# Minibinder mutations against a Nostoc low-complexity protein

The target was a low-complexity protein from an unclassified Nostoc.

Target sequence: MEITTEQLLTKYVAGERNFAGIDLKRATDTAGIELLKGANLRGINLRGANLHSADLKGVDLSRAELTGANLCSADLRGANLSEAILVGANLRSASLGSANLTCACLESANLIPI

Starting minibinder sequence: MSSKERFKRLSEEVIEKEGFDEEKFDEEDIKKFEELMSEIMDKNKMSDEQIKKLIKDNFESYLENQ

The predicted pose of the binder on its target:
């Protein structure tokens, strides 16, 4: 299911937590990008979600379920991924400068290009 | 010791222990892996054992996809 960043934030604020398997449509305008910058997505379920090239700078993804998520080329600089479940997540070419990965589960995460 | 030097040391330990064939690794791919690991390993206080397991798992997956 393809959704926009605005739809994701609106649903999350309304209490929705299950976004497993979504395809996050890449925002191309500044308003969409700024909506996610620093956003609170704590505990969100993004299992198997396609987040390829997403701009997630400063986003709070603490305790997020990201098992098998595609984060290839995503910008996660300054993101909070503490206690996130990243088992088997694709992090190839992701930017993780200053990201908080304390107690995150990185088993089988893909960090080397294939 | 810098993060890159620490990563290099731990990678060499994994390669030697597991018997990985270094000639099958593309230099550019390993450089990108090193850069990503260097961004996170010291800042998140990862232990040598955590880092080596991640290295081992990634080398195994990389070589299986050749």
């Amino acid at each position: 299911m393809e959704i926009t960043t605005e739809q994701l934030l609106t649903k999350y604020v309304a209490g929705e937590r299950n976004f497993a398997g979504i395809d996050l449509k890449r925002a191309t305008d500044t308003a969409g990008i700024e909506l996610l910058k620093g956003a609170n997505l704590r505990g969100i379920n993004l299992r198997g979600a396609n987040l390829h090239s997403a701009d997630l700078k400063g986003v709070d993804l603490s305790r997020a379920e990201l098992t098998g998520a595609n984060l290839c080329s995503a910008d996660l600089r300054g993101a909070n991924l503490s206690e996130a479940i990243l088992v088997g997540a694709n992090l190839r070419s992701a930017s993780l400068g200053s990201a908080n990965l304390t107690c995150a589960c990185l088993e089988s995460a893909n960090l080397i290009p294939i | 010791m810098s993060s890159k030097e620490r990563f290099k040391r731990l990678s060499e330990e994994v390669i030697e222990k597991e018997g990985f064939d270094e000639e099958k690794f593309d230099e550019e791919d390993i450089k990108k892996f090193e850069e990503l690991m260097s961004e996170i390993m010291d800042k998140n206080k990862m232990s040598d054992e955590q880092i080596k397991k991640l290295i081992k798992d990634n080398f195994e997956s990389y070589l299986e996809n050749q």

All structures and binding outcomes here were computational predictions, and none was measured.

## 1. I40Q

As a variant of the starting design, I40Q was predicted to be a weaker binder. I40, on the binder's helix 2, had rested against target L96 and L101, while the glutamine candidate could not be placed on the target with confidence. A polar amide probably made a poor partner for these leucines. The starting design remained the current lead.

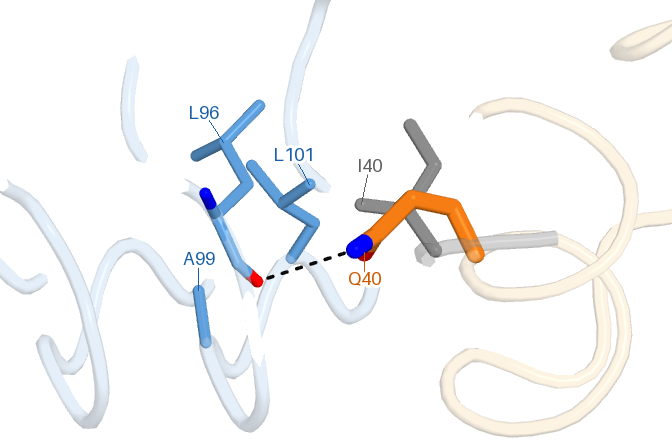
I40Q near target L96, A99 and L101, with the old side chain in gray, the new one in orange and target residues in blue. Here and below, any dashes link polar atoms that lie close in one sampled model; the text counts only contacts that most of the models share.

## 2. N58F

The computed outcome of N58F was a loss of binding, and the mutation was dropped. N58, on helix 3, had hydrogen-bonded to the backbone of target A109, L111 and I112 while lying against the last two. No reliable complex emerged with phenylalanine, whose side chain cannot form those bonds and may also have been too bulky.

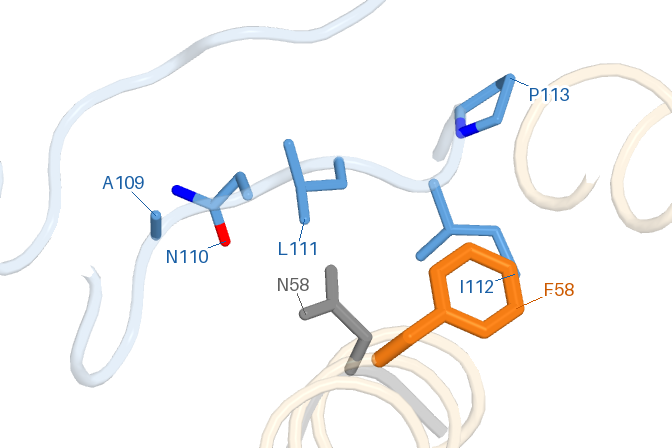
N58F, laid onto the earlier design's pose, beside target A109 to P113.

## 3. Y62R

In predicted binding, Y62R made the binder inferior to the current lead. The ring of Y62 on helix 3 had covered target I112 and P113, and with arginine the binding mode became uncertain. A flexible, charged side chain presumably suited this nonpolar patch less well, and tyrosine stayed.

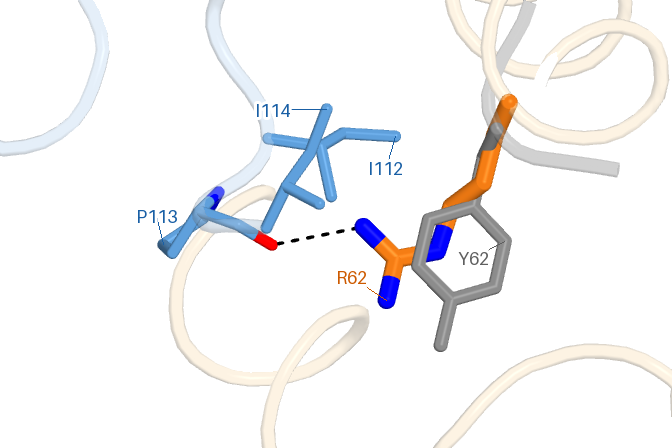
Y62R with target I112, P113 and I114.

## 4. F33P

The F33P candidate was modelled as a weaker binder than the current lead and was set aside. F33 had reached from helix 2 to target L111 and I112, whereas the proline version found no dependable fit. Proline removed a large hydrophobic surface and, lacking a backbone NH, may also have distorted the helix.

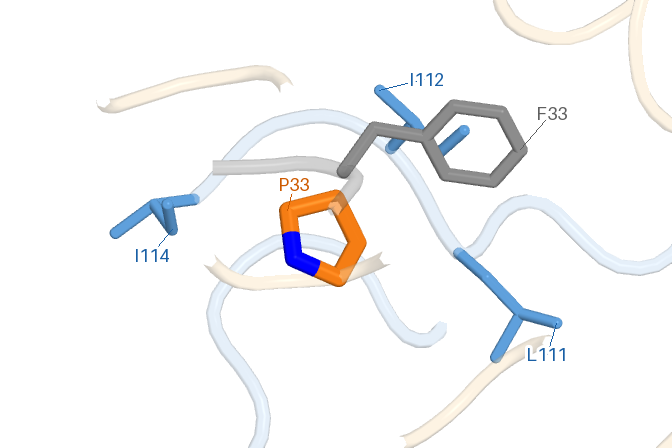
F33P with target L111, I112 and I114.

## 5. F33I

The predicted result of F33I was a loss of binding, again without a trustworthy complex. Isoleucine is hydrophobic and fits a helix far better than proline, so helix damage alone was unlikely to explain both results. Target L111 and I112 seemed to need the reach and broad face of the binder's F33 ring, which was kept.

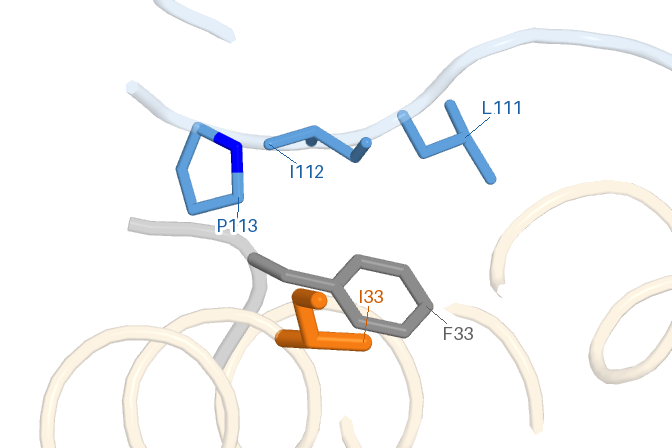
F33I with target L111, I112 and P113.

## 6. S61A

For expected binding, S61A left the binder on par with the current lead. S61 on helix 3 had only grazed target N110 and I114, and alanine made no lasting contact. The hydroxyl apparently contributed little, and the mutation was not carried forward.

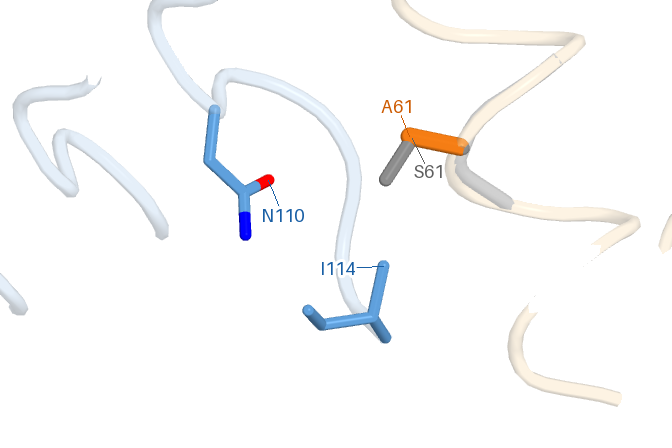
S61A with target N110 and I114.

## 7. E18Y+N58A

As a variant of the current lead, E18Y+N58A was computed to bind more weakly, and neither mutation was kept. Its position on the target was unresolved. E18 on helix 1 had made no regular target contact, while alanine at 58 removed the amide that bonded to the backbone of target A109, L111 and I112. N58A was the likelier cause, though the pair was not separated.

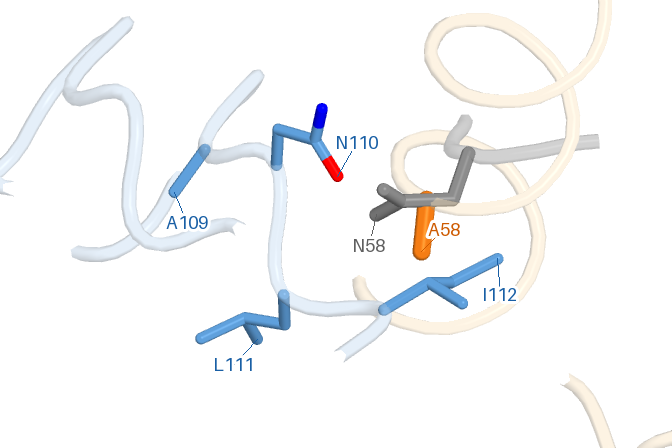
N58A with target A109, N110, L111 and I112.

## 8. D57H+E60K

The modelled outcome of D57H+E60K, both on helix 3, was a gain in binding. D57 had merely brushed target S108. H57 lay against that residue, hydrogen-bonded to its backbone and also bonded to target N110. Binder position 60 had no sustained contact before or after, and Y62 lost touch with target P113.

The new bonds pointed to histidine, but this candidate alone could not divide the credit. It became the current lead with both mutations.

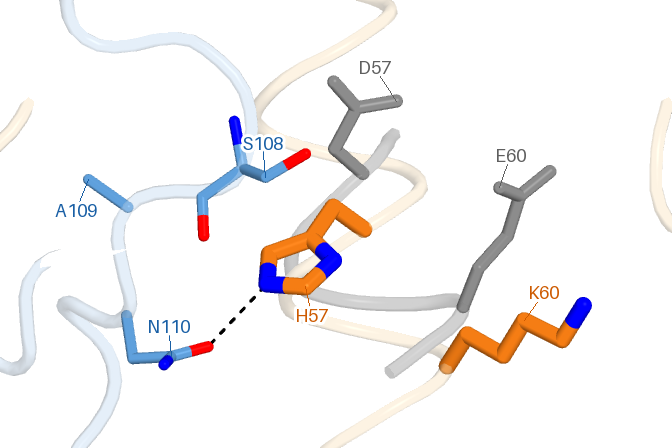
D57H+E60K with target S108, A109 and N110.

## 9. N65S

In predicted binding, N65S made the binder superior to the current lead, and it was carried forward. Near the end of helix 3, serine touched target I114 just as asparagine had. Elsewhere, binder K43 gained contact with target S98 and A99, and binder N44 stopped resting against target L101. These shifts did not clearly explain the gain.

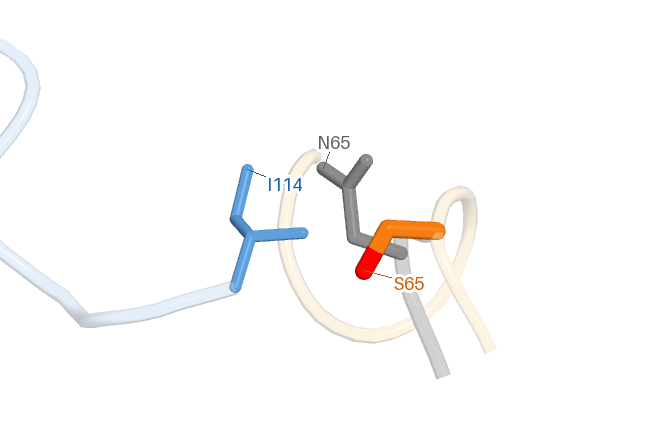
N65S with target I114.

## 10. Y62L

The Y62L candidate was predicted to be a much weaker binder than the current lead and was discarded. Leucine still met target I112, but on helix 2, M37 lost target L111 and I40 lost target L96 and L111. Binder N44 settled back against target L101. Together with Y62R, this suggested that the aromatic ring helped seat the target across both helices.

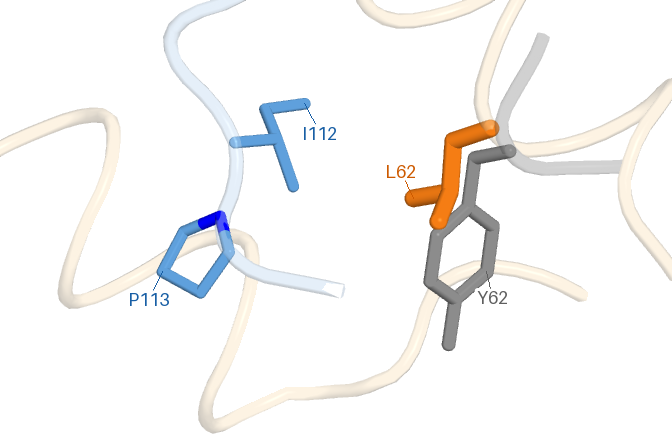
Y62L with target I112 and P113.

## 11. L36F+N58I

The computed outcome of L36F+N58I was a large loss of binding, with no credible bound arrangement. L36 on helix 2 had fitted against target L96 and L111, where phenylalanine may have been crowded. Isoleucine at 58 could not replace asparagine's hydrogen bonds to the target backbone. Either mutation could have been responsible, and both were dropped.

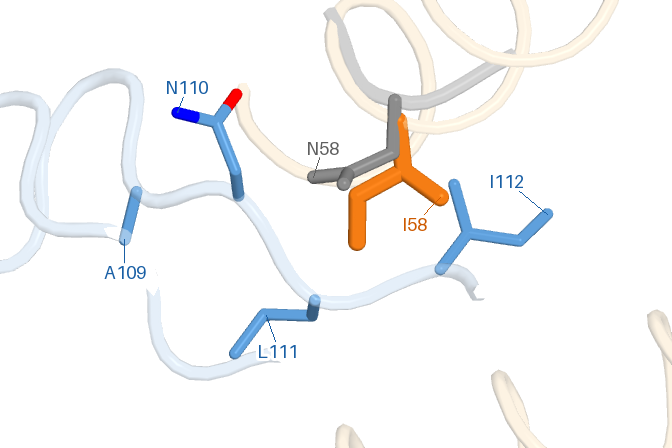
N58I, laid onto the earlier design's pose, beside target A109 to I112.

## 12. K45P

In modelled binding, K45P put the binder level with the current lead. Neither residue at this loop position engaged the target consistently. Nearby, binder K43 lost target S98, A99 and L101, while N44 came to rest against L101. The loop seemed to tolerate proline, but the mutation was not adopted.

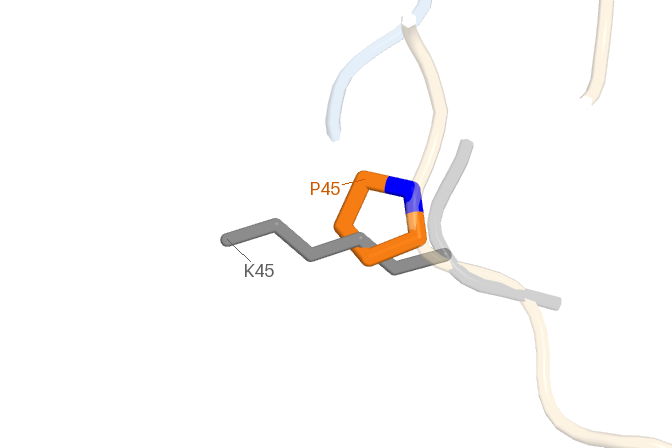
K45P, with no target residue close enough to be drawn.

## 13. H57D

As a variant of the current lead, H57D was expected to bind far more weakly. The restored aspartate only skimmed target S108 and lost the hydrogen bonds to its backbone and to target N110. Binder M37 and I40 also parted from target L111, and gains such as a bond from binder E39 to the target L96 backbone did not compensate.

Because K60 stayed in place, this reversal isolated histidine's contribution and supported it as the source of the gain in candidate 8. H57 was retained.

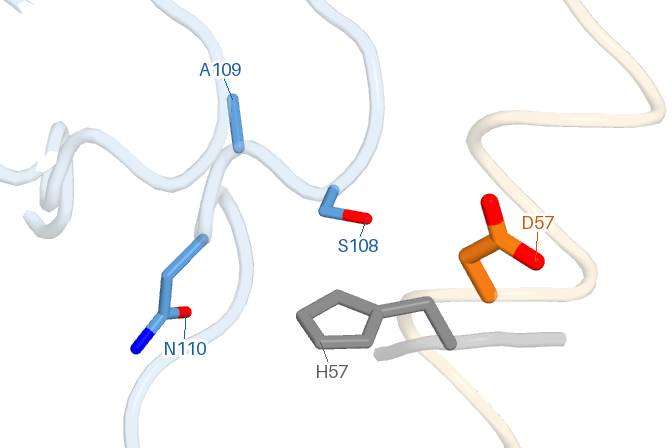
H57D with target S108, A109 and N110.

## 14. K43G

The predicted outcome of K43G was a large gain in binding, making this candidate the current lead. At the end of helix 2, lysine had leaned on target S98, A99 and L101. Glycine instead formed backbone-to-backbone hydrogen bonds with target L101 and T102. Binder E39 also gained a bond to the target L96 backbone and contact with L96 and G97.

Having no side chain and unusual backbone freedom, glycine probably let the two main chains approach closely enough to pair.

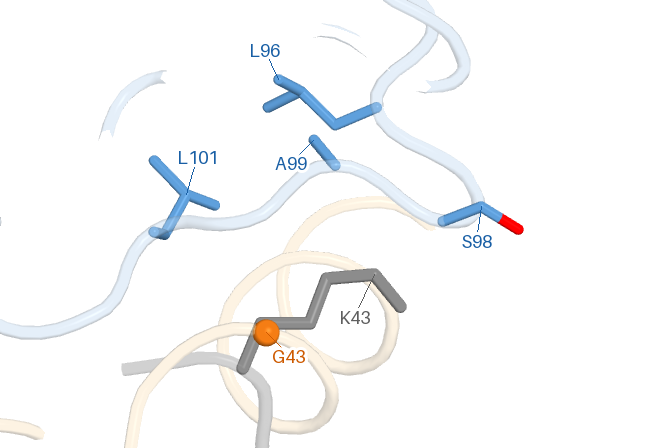
K43G with target L96, S98, A99 and L101.

## 15. N58Q

In computed binding, N58Q made the binder far inferior to the current lead, so asparagine stayed. Glutamine kept the bonds to the backbone of target A109, L111 and I112 and added contact with N110. However, binder G43 lost its pairing with target L101 and T102, and binder N44 exchanged a backbone partner, target A104, for T102. The extra methylene plausibly shifted the target enough to disturb these distant bonds.

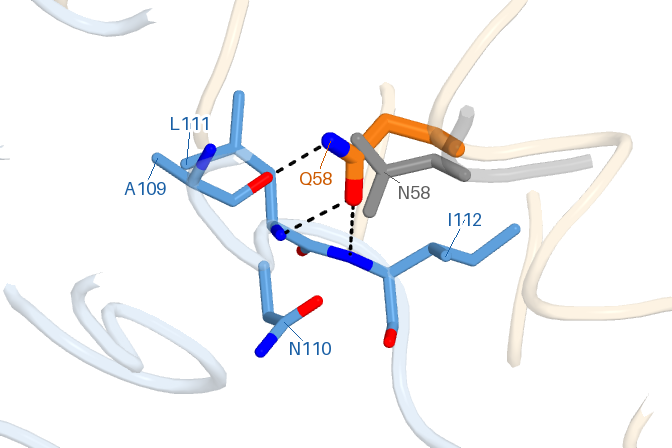
N58Q with target A109, N110, L111 and I112.

## 16. E39L

The E39L candidate was modelled as a much weaker binder than the current lead and was not kept. On helix 2, leucine still touched target L96 but gave up glutamate's bond to that residue's backbone and its contact with target G97. Binder G43 also lost its bond to target L101. The carboxylate appeared to anchor this target loop in a way that hydrophobic contact could not.

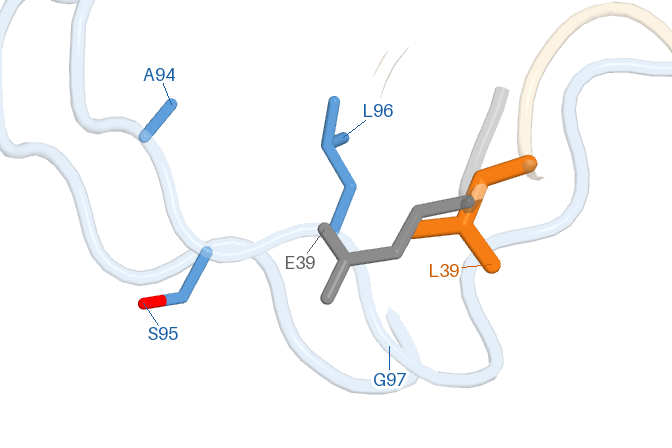
E39L with target A94, S95, L96 and G97.

## 17. H57Y

The expected outcome of H57Y was no real change in binding, and the current lead kept histidine. Tyrosine preserved the contact with target S108 and the hydrogen bond to target N110, though not the bond to the S108 backbone. Given the result with aspartate, a polar ring able to reach N110 seemed sufficient.

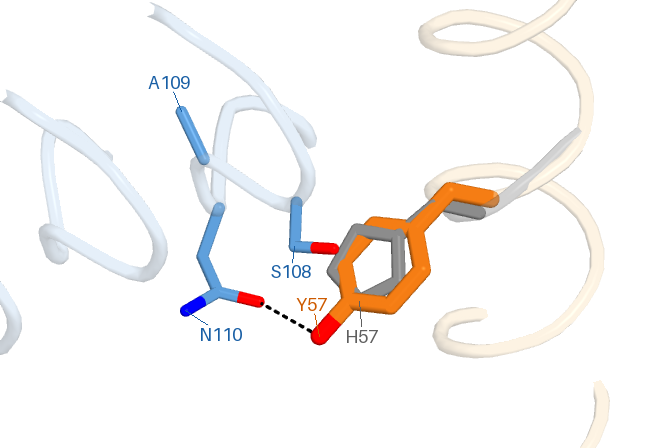
H57Y with target S108, A109 and N110.

## 18. L36Y+E39D

In predicted binding, L36Y+E39D left the binder far inferior to the current lead, and the pair was rejected. Y36 stayed against target L96 and L111 and bonded to the backbone of target L91 and A94, but D39 held no stable contact. Binder G43 lost its pairing with target L101 and T102, N44 switched from target A104 to T102, and L54 gained target L106.

Aspartate may have been too short to reach the L96 backbone, or tyrosine may have wedged the chains apart. Neither was tested alone.

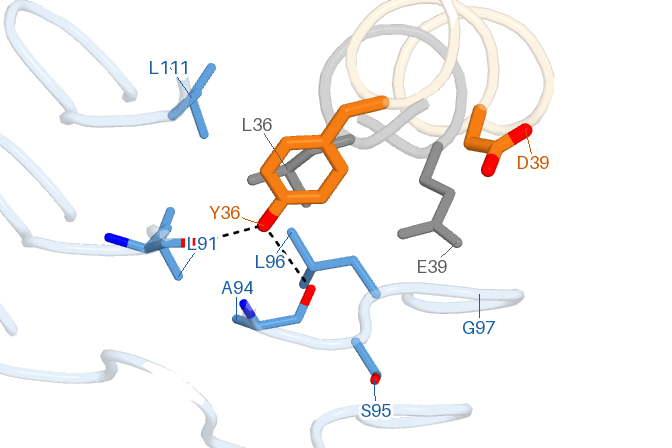
L36Y+E39D with target L91, A94, L96, G97 and L111.

## The final design

The best design was candidate 14, carrying K43G+D57H+E60K+N65S. It was predicted to bind far better than the starting design, with a confidently modelled interface.

Final sequence: MSSKERFKRLSEEVIEKEGFDEEKFDEEDIKKFEELMSEIMDGNKMSDEQIKKLIKHNFKSYLESQ

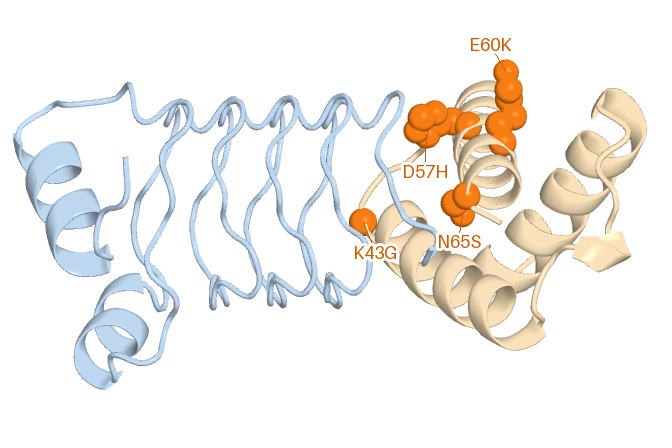
The final complex, with the target in pale blue, the binder in pale orange and side chains that differ from the start as orange spheres.

## What this target wanted from a binder

The predictions favored a hydrophobic face against target L96, L101, L111 and I112, supplied by binder F33, L36, I40 and Y62, with M37, L54 and F59 alongside. Aromatic rings were preferred at 33 and 62, and a nonpolar side chain at 40.

Around that face, they favored hydrogen bonds to the backbone of the target's loops. On the binder, this meant glutamate at 39, glycine at 43 next to N44, and asparagine at 58, where even glutamine fared much worse. Position 57 did best with a hydrogen-bonding ring, either histidine or tyrosine. Serine was preferred to asparagine at 65 for unclear reasons, while 45 and 61 tolerated the substitutions tried.

The predictions argued against removing those rings, making position 40 polar, or changing the length or polarity of the side chains at 39 and 58. Larger residues at 36 were suspect, although they, like the shorter aspartate at 39, appeared only in double mutants. Once G43 was present, every candidate that disrupted its backbone pairing was predicted to bind much more weakly, even when it added contacts elsewhere.